# Design review: a nanobody against 2,4-dihydroxyhept-2-ene-1,7-dioic acid aldolase

The target is 2,4-dihydroxyhept-2-ene-1,7-dioic acid aldolase from Alphaproteobacteria.

Target sequence, possibly a single domain: MNRLITRGAVTTPTASRYLTQLCKHFAHKIPVEYGANSGRADFPGGSCHFDADDATLSLRLEADSEQSLQHIKAVVEDHLVRFGWRESLNITWESR

Starting nanobody, numbered sequentially along the chain: QVQLQESGGGLVQPGGSLRLSCAASGFTIADYIMYWVRQAPEKGLEWVSTINALRGTGYYKDSVKGRFTVSRDNAKNTLYLQMNSLKPEDAAQYYCARDSTPDQLDLSFKYRGQGTQVTVSS

Every structure and effect described here comes from computational prediction, and none is measured.

## CDR2 and CDR3 side chains

The first mutant combines N52H in the nanobody's CDR2 with L105S in CDR3. The baseline is the starting design, which has no reliable modelled position on the target, so the partners of N52 and L105 are unknown. We'd expect this mutant to bind more weakly than the baseline. Its own placement is also uncertain. Losing the leucine may remove useful hydrophobic surface, but the bulkier histidine could equally be responsible.

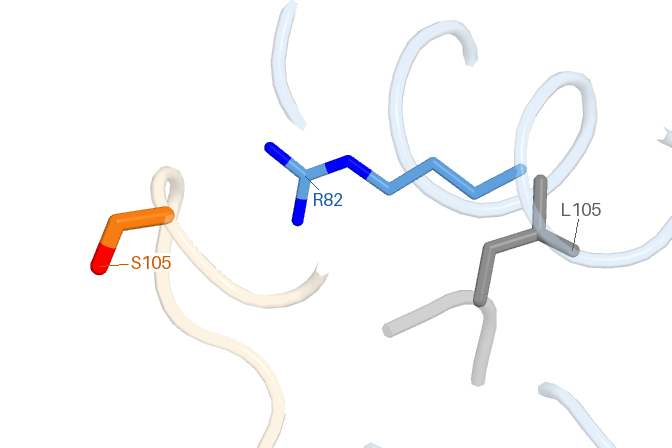
L105S near target R82, with the old binder laid onto the new pose; close-ups show the old side chain in gray, the new one in orange and target residues in blue. Each close-up shows one of several predicted models, with close polar atoms joined by dashes; a bond that most other predictions lack is treated as absent in the text.

A53N adds an amide to CDR2, while D103V replaces a CDR3 acid with a branched hydrophobic group. Neither original residue has assignable contacts. In this mutant, the predicted association with the target is weaker than in the baseline. No dependable pose emerges to explain the loss.

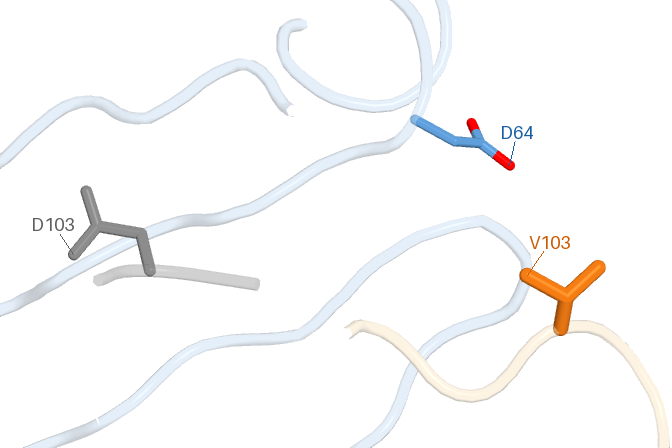
D103V near target D64, with the old binder overlaid on the new pose.

Y59D exchanges a CDR2 tyrosine, whose partners are undefined, for a short acid. The prediction is that it reduces binding. The new contacts are unresolved too, but this substitution stands alone, so the loss belongs to position 59. The missing ring, the added charge or both may be the cause.

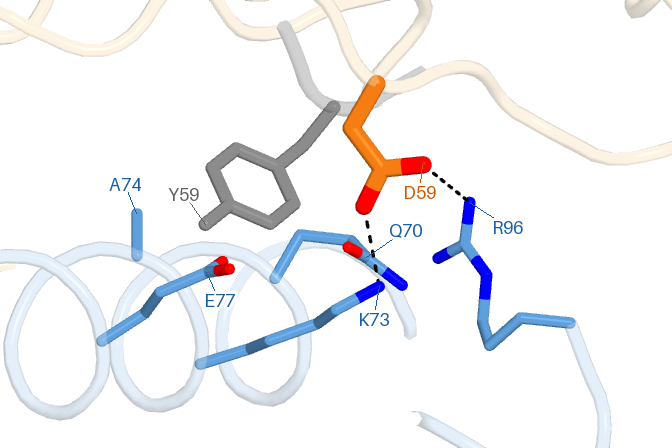
Y59D with target Q70, K73, A74, E77 and R96.

D103S and L107I both fall in CDR3, which has no established footprint in the baseline. With the pair introduced, predicted affinity falls. One removes a charge and the other only moves a side-chain branch, but the modelled complex is too uncertain to separate their effects.

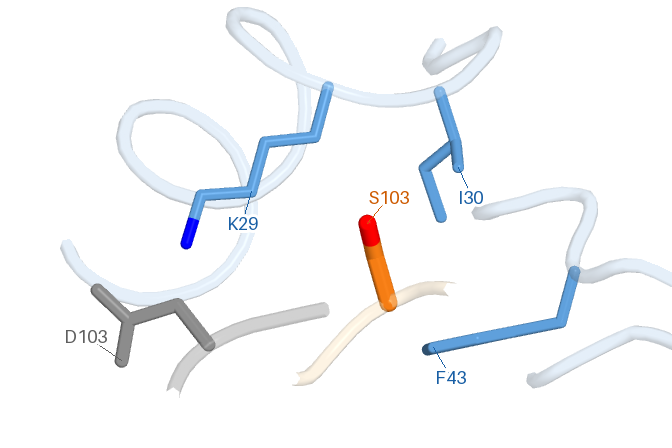
D103S with target K29, I30 and F43, the old binder superimposed on the new pose.

## Positions across the three loops

I33Q in CDR1 and Y59N in CDR2 put polar amides in place of two largely hydrophobic residues with unknown partners. Binding is expected to be weaker than the baseline's. The mutant does not dock convincingly, so a loss of surface suited to burial is only a chemical guess.

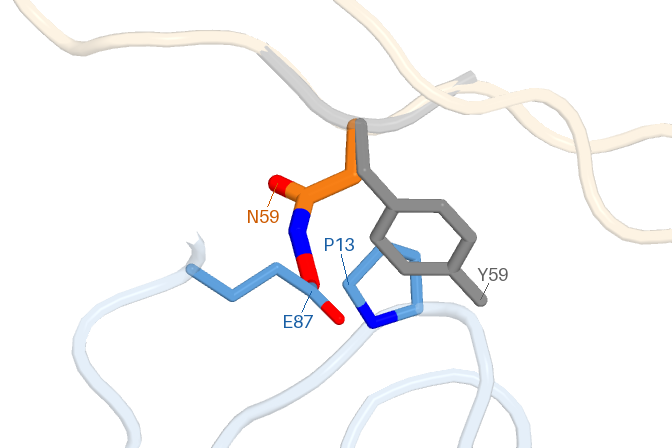
Y59N with target P13 and E87, the old binder laid onto the new pose.

Y59N appears again, now with D103N, which keeps roughly the shape of the CDR3 aspartate without its charge. The original contacts are undetermined at both sites. The modelled interaction is weaker than in the baseline, with no trustworthy geometry behind it. This fits a preference for tyrosine at 59, although D103N may contribute.

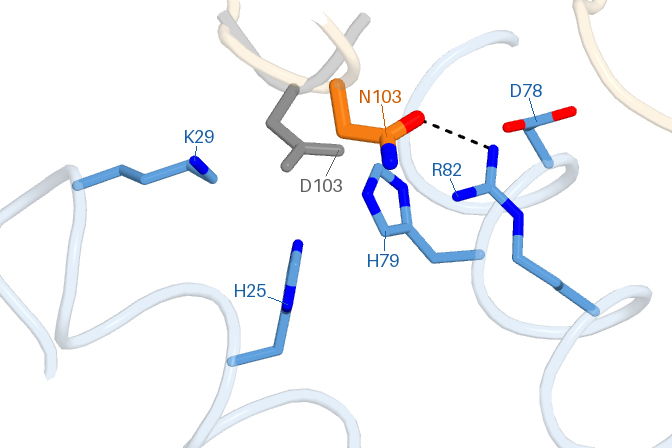
D103N among target H25, K29, D78, H79 and R82.

I33Q is next paired with L105Y, which puts a larger, aromatic side chain in CDR3. What the isoleucine and leucine touch in the baseline cannot be said. The predicted effect is reduced binding. The pose remains unsettled, and since both I33Q mutants carry a second substitution, the glutamine cannot be singled out.

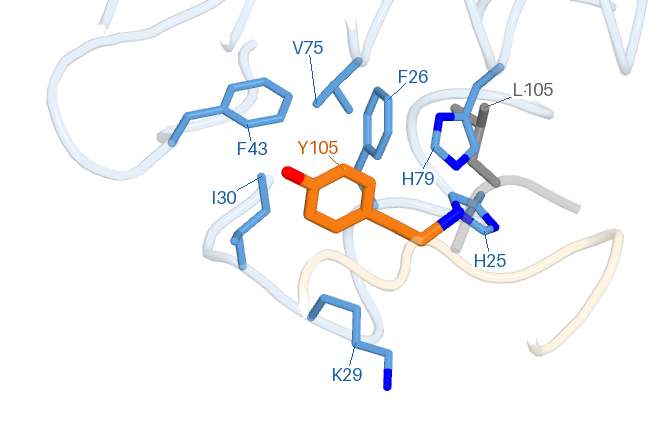
L105Y with target H25, F26, K29, I30, F43, V75 and H79, the old binder overlaid on the new pose.

A53Y and D103W place large aromatic rings in CDR2 and CDR3, replacing small residues with no defined partners. With these introduced, computed affinity drops. Crowding is plausible at either site, but there are no reliable contacts to confirm it.

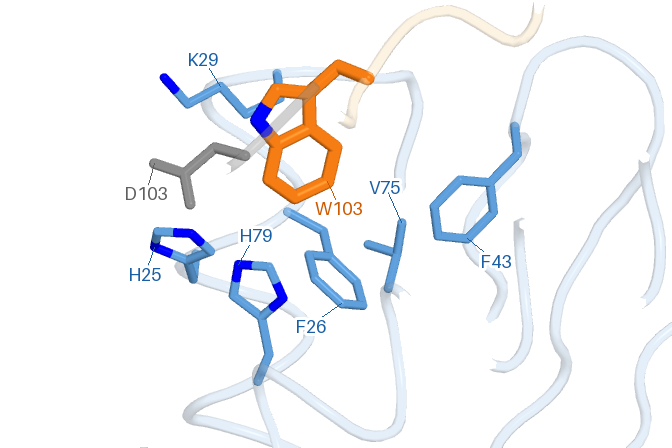
D103W with target H25, F26, K29, F43, V75 and H79, the old binder superimposed on the new pose.

Y59R adds a positive charge to CDR2 and D103I removes a negative one from CDR3, again at sites with unresolved surroundings. We'd expect weaker binding than the baseline's. The complex is too uncertain to supply a reason, though making the nanobody more positive in this way does not appear to help.

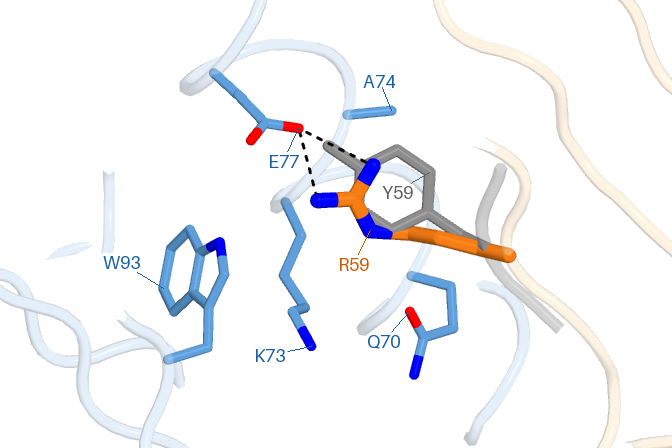
Y59R with target Q70, K73, A74, E77 and W93.

## The CDR2 tip and the later part of CDR3

R55W swaps a CDR2 arginine for an indole ring, and D106N neutralizes a CDR3 acid. Neither original charge has a known partner. In this mutant, the predicted hold on the target is weaker than in the baseline. Without a credible pose, the cost cannot be traced to either loop.

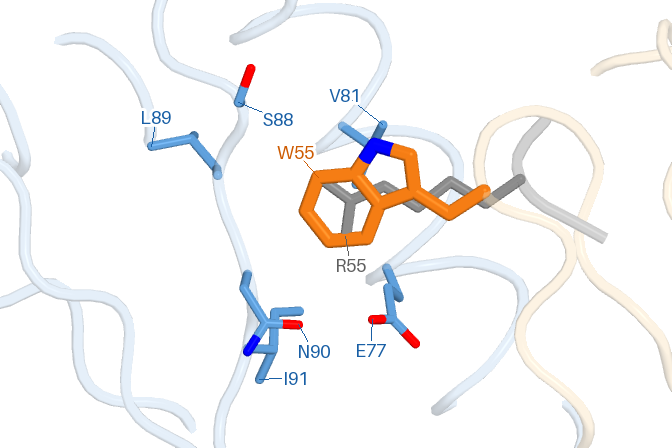
R55W with target E77, V81, S88, L89, N90 and I91.

N52H and R55F bring two rings into CDR2 in place of polar residues whose contacts are unassigned. The prediction is that they reduce binding. The loop may favor a smaller residue at 52 or arginine at 55, but the uncertain structure cannot tell us. The starting design remains the baseline.

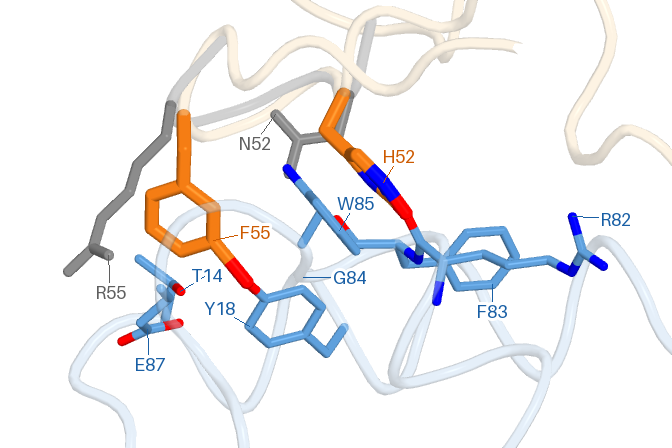
N52H and R55F with target T14, Y18, R82, F83, G84, W85 and E87, the old binder laid onto the new pose.

L54R in CDR2 and L107P in CDR3 replace two leucines with no established contacts. With both introduced, predicted affinity rises, and this mutant becomes the baseline. The nanobody now has a defined pose, in which its P107 rests against target H71 and its R54 only grazes target D78. Proline restricts the backbone and may hold CDR3 in a shape that suits the target, although neither substitution is tested alone.

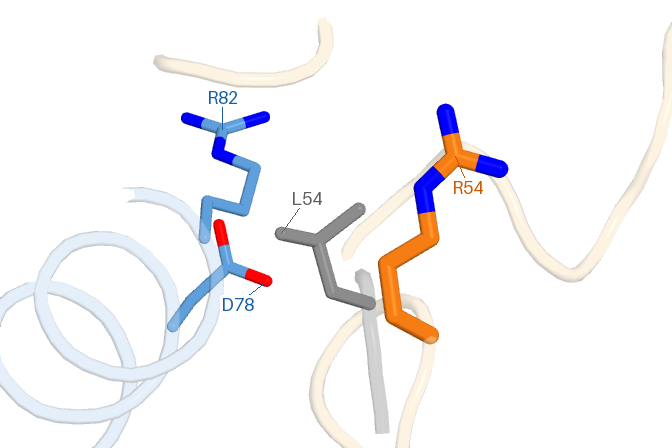
L54R beside target D78 and R82.

Q104G and D106V both alter CDR3. In the baseline, Q104 makes a backbone hydrogen bond with target H71, and D106 lies against target P44. We'd expect this mutant to bind far more strongly than the baseline, and both substitutions are carried forward.

G104 keeps the backbone bond and V106 stays against P44, while the loop around them shifts. Nanobody T101 gains a hydrogen bond to target K29, and P107 reaches target P44. Nanobody L105 leaves target I30, F43 and V75 for F26. Valine probably suits the nonpolar proline ring better than a carboxylate does, and glycine may permit a more comfortable turn. The large gain belongs to the pair.

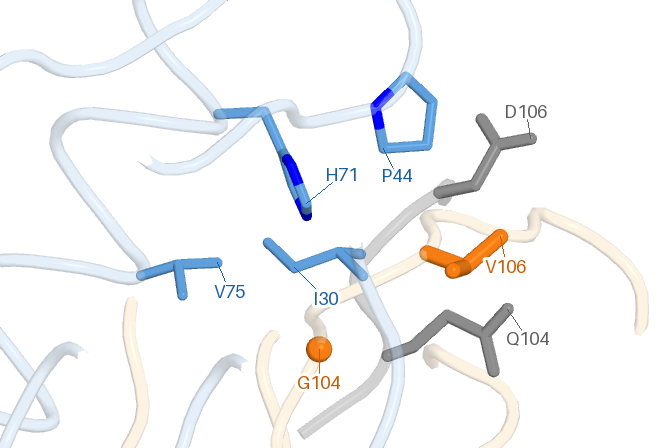
Q104G and D106V with target I30, P44, H71 and V75.

## The target helix around E77 and D78

A53L enlarges a CDR2 residue that just brushes target D78. With it comes D103G, which removes a CDR3 side chain that lies against target K29 and forms a salt bridge with it. The modelled interaction is weaker than in the baseline, so neither is kept.

L53 now presses against target D78, and nanobody R54 against target R82, but G103 only skims target V75 and H79. The salt bridge disappears, as does the hydrogen bond from T101 to K29. Nanobody I33 and N52 also lose their packing on target V75 and A74, respectively. The missing charge pair is a likely cause, though the leucine may also push the neighboring residues off the helix.

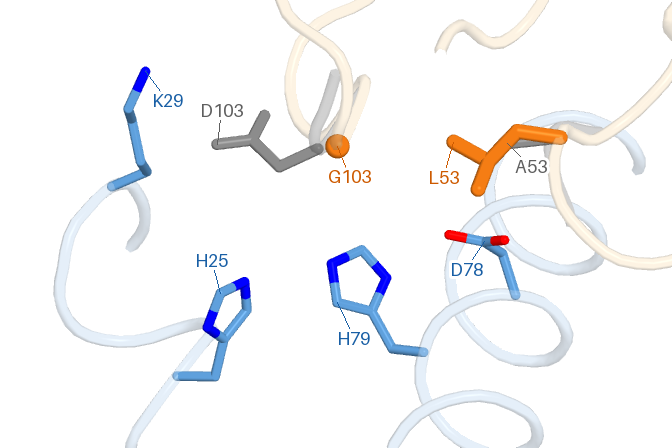
D103G and A53L with target H25, K29, D78 and H79.

N52S shortens a CDR2 side chain that sits against target A74. The prediction is that it enhances binding, and it joins the baseline. S52 keeps the A74 contact and adds a hydrogen bond to target E77. Nearby, nanobody I33 gains contact with A74, A53 settles against target D78, and R54 forms a salt bridge with that same acid, while T101 loses its bond to target K29. The gain is attributable to the serine alone, which probably lets CDR2 sit closer to the helix while offering E77 a hydroxyl.

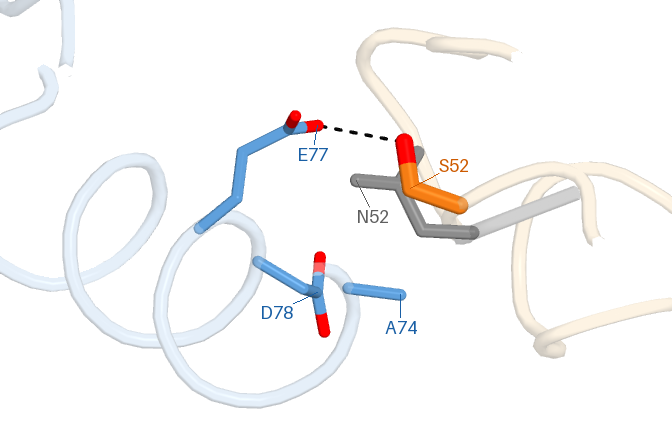
N52S with target A74, E77 and D78.

P102R replaces a CDR3 proline that has only glancing contact with target D78 and R82. With it introduced, predicted affinity holds about steady, and the baseline keeps its proline. R102 scarcely reaches D78 and forms no salt bridge, while nanobody A53 loses its packing there. Position 102 seems peripheral enough that an added charge earns little, even with an acid nearby.

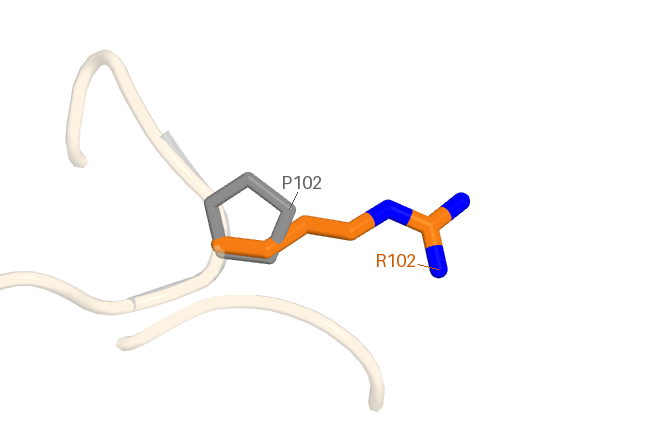
P102R, with no target residue close enough to be drawn.

Y35L and Y59H replace two tyrosines. In CDR1, Y35 both packs against and hydrogen-bonds to target H71. In CDR2, Y59 lies across target Q70, K73 and A74 and hydrogen-bonds to E77. Expected binding is weaker than the baseline's, so both tyrosines stay.

L35 loses H71 and makes only a faint contact with target Q67. H59 still lies on Q70 and K73 and gains a hydrogen bond to Q70, but gives up A74 and E77. Tyrosine's broad ring and distal hydroxyl probably provide a reach that the shorter residues lack, though the loss cannot be divided between the two sites.

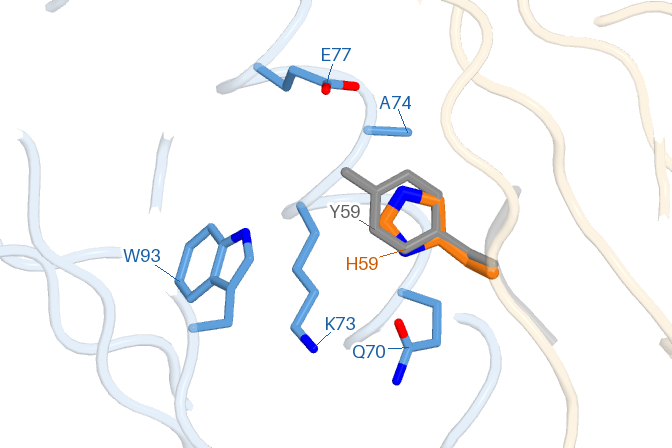
Y59H with target Q70, K73, A74, E77 and W93.

A30S changes a CDR1 residue with no persistent target contact. Alongside it, R54I removes a CDR2 arginine that forms a salt bridge with target D78 and lies against the like-charged target R82. In this mutant, the predicted association is stronger than in the baseline, and both substitutions are kept.

S30 still has no stable partner. I54 packs against target D78, V81 and R82 and makes a backbone hydrogen bond to D78. Nanobody A53 trades its packing on D78 for a backbone hydrogen bond, and T57 gains packing on target E77 as R55 loses it. Relief of charge repulsion and closer nonpolar packing plausibly outweigh the lost salt bridge. The contacts point to R54I, but an indirect contribution from A30S cannot be excluded.

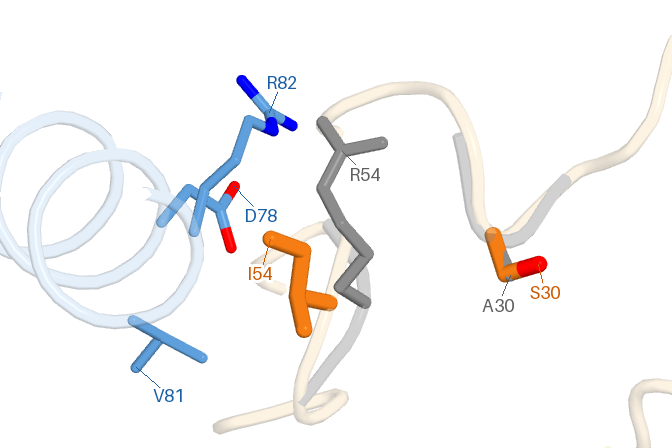
R54I and A30S with target D78, V81 and R82.

## The interface as a whole

The A30S and R54I mutant ranks highest in the series, with a confidently modelled interface and predicted binding far stronger than the starting design's. Relative to the start, it carries A30S, N52S, L54I, Q104G, D106V and L107P.

Its sequence is: QVQLQESGGGLVQPGGSLRLSCAASGFTISDYIMYWVRQAPEKGLEWVSTISAIRGTGYYKDSVKGRFTVSRDNAKNTLYLQMNSLKPEDAAQYYCARDSTPDGLVPSFKYRGQGTQVTVSS

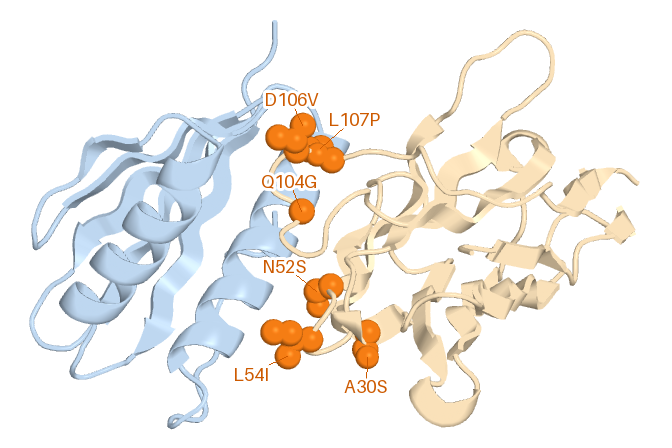
The whole final complex, with the target in pale blue, the nanobody in pale orange and side chains that differ from the start as orange spheres.

The predictions favor a binder that follows the target's helical surface from E66 to R82. In CDR2, that means a small hydroxyl residue at 52, which joins T57 and Y59 in hydrogen-bonding to target E77. Alanine at 53 and a branched hydrophobic residue at 54 make backbone bonds to target D78, with I54 also covering V81 and R82. Nanobody R55 extends to hydrogen-bond with target N90 and the L89 backbone. In CDR1, hydrophobic I33 covers target H71, A74 and V75, and Y35 supplies a ring and a hydrogen bond at H71. Framework W47 packs on target E66, Q67 and Q70, and K61 pairs with E66, though neither is varied here.

In CDR3, the favored arrangement is an acid at 103 for target K29, glycine at 104 with its backbone bond to target H71, and nonpolar residues after it. Leucine at 105 meets target F26 and K29, while valine at 106 and proline at 107 meet target P44.

The predictions argue against replacing Y59 or D103, enlarging 52 or 53, making 33 polar, shortening 35 or putting an aromatic ring at 55. Apart from Y59D, these warnings rest on paired substitutions and are provisional. Charge appears best placed where its partner has no competing neighbor: beside target D78 and R82, the favored design uses hydrophobic packing and backbone hydrogen bonds in place of an arginine.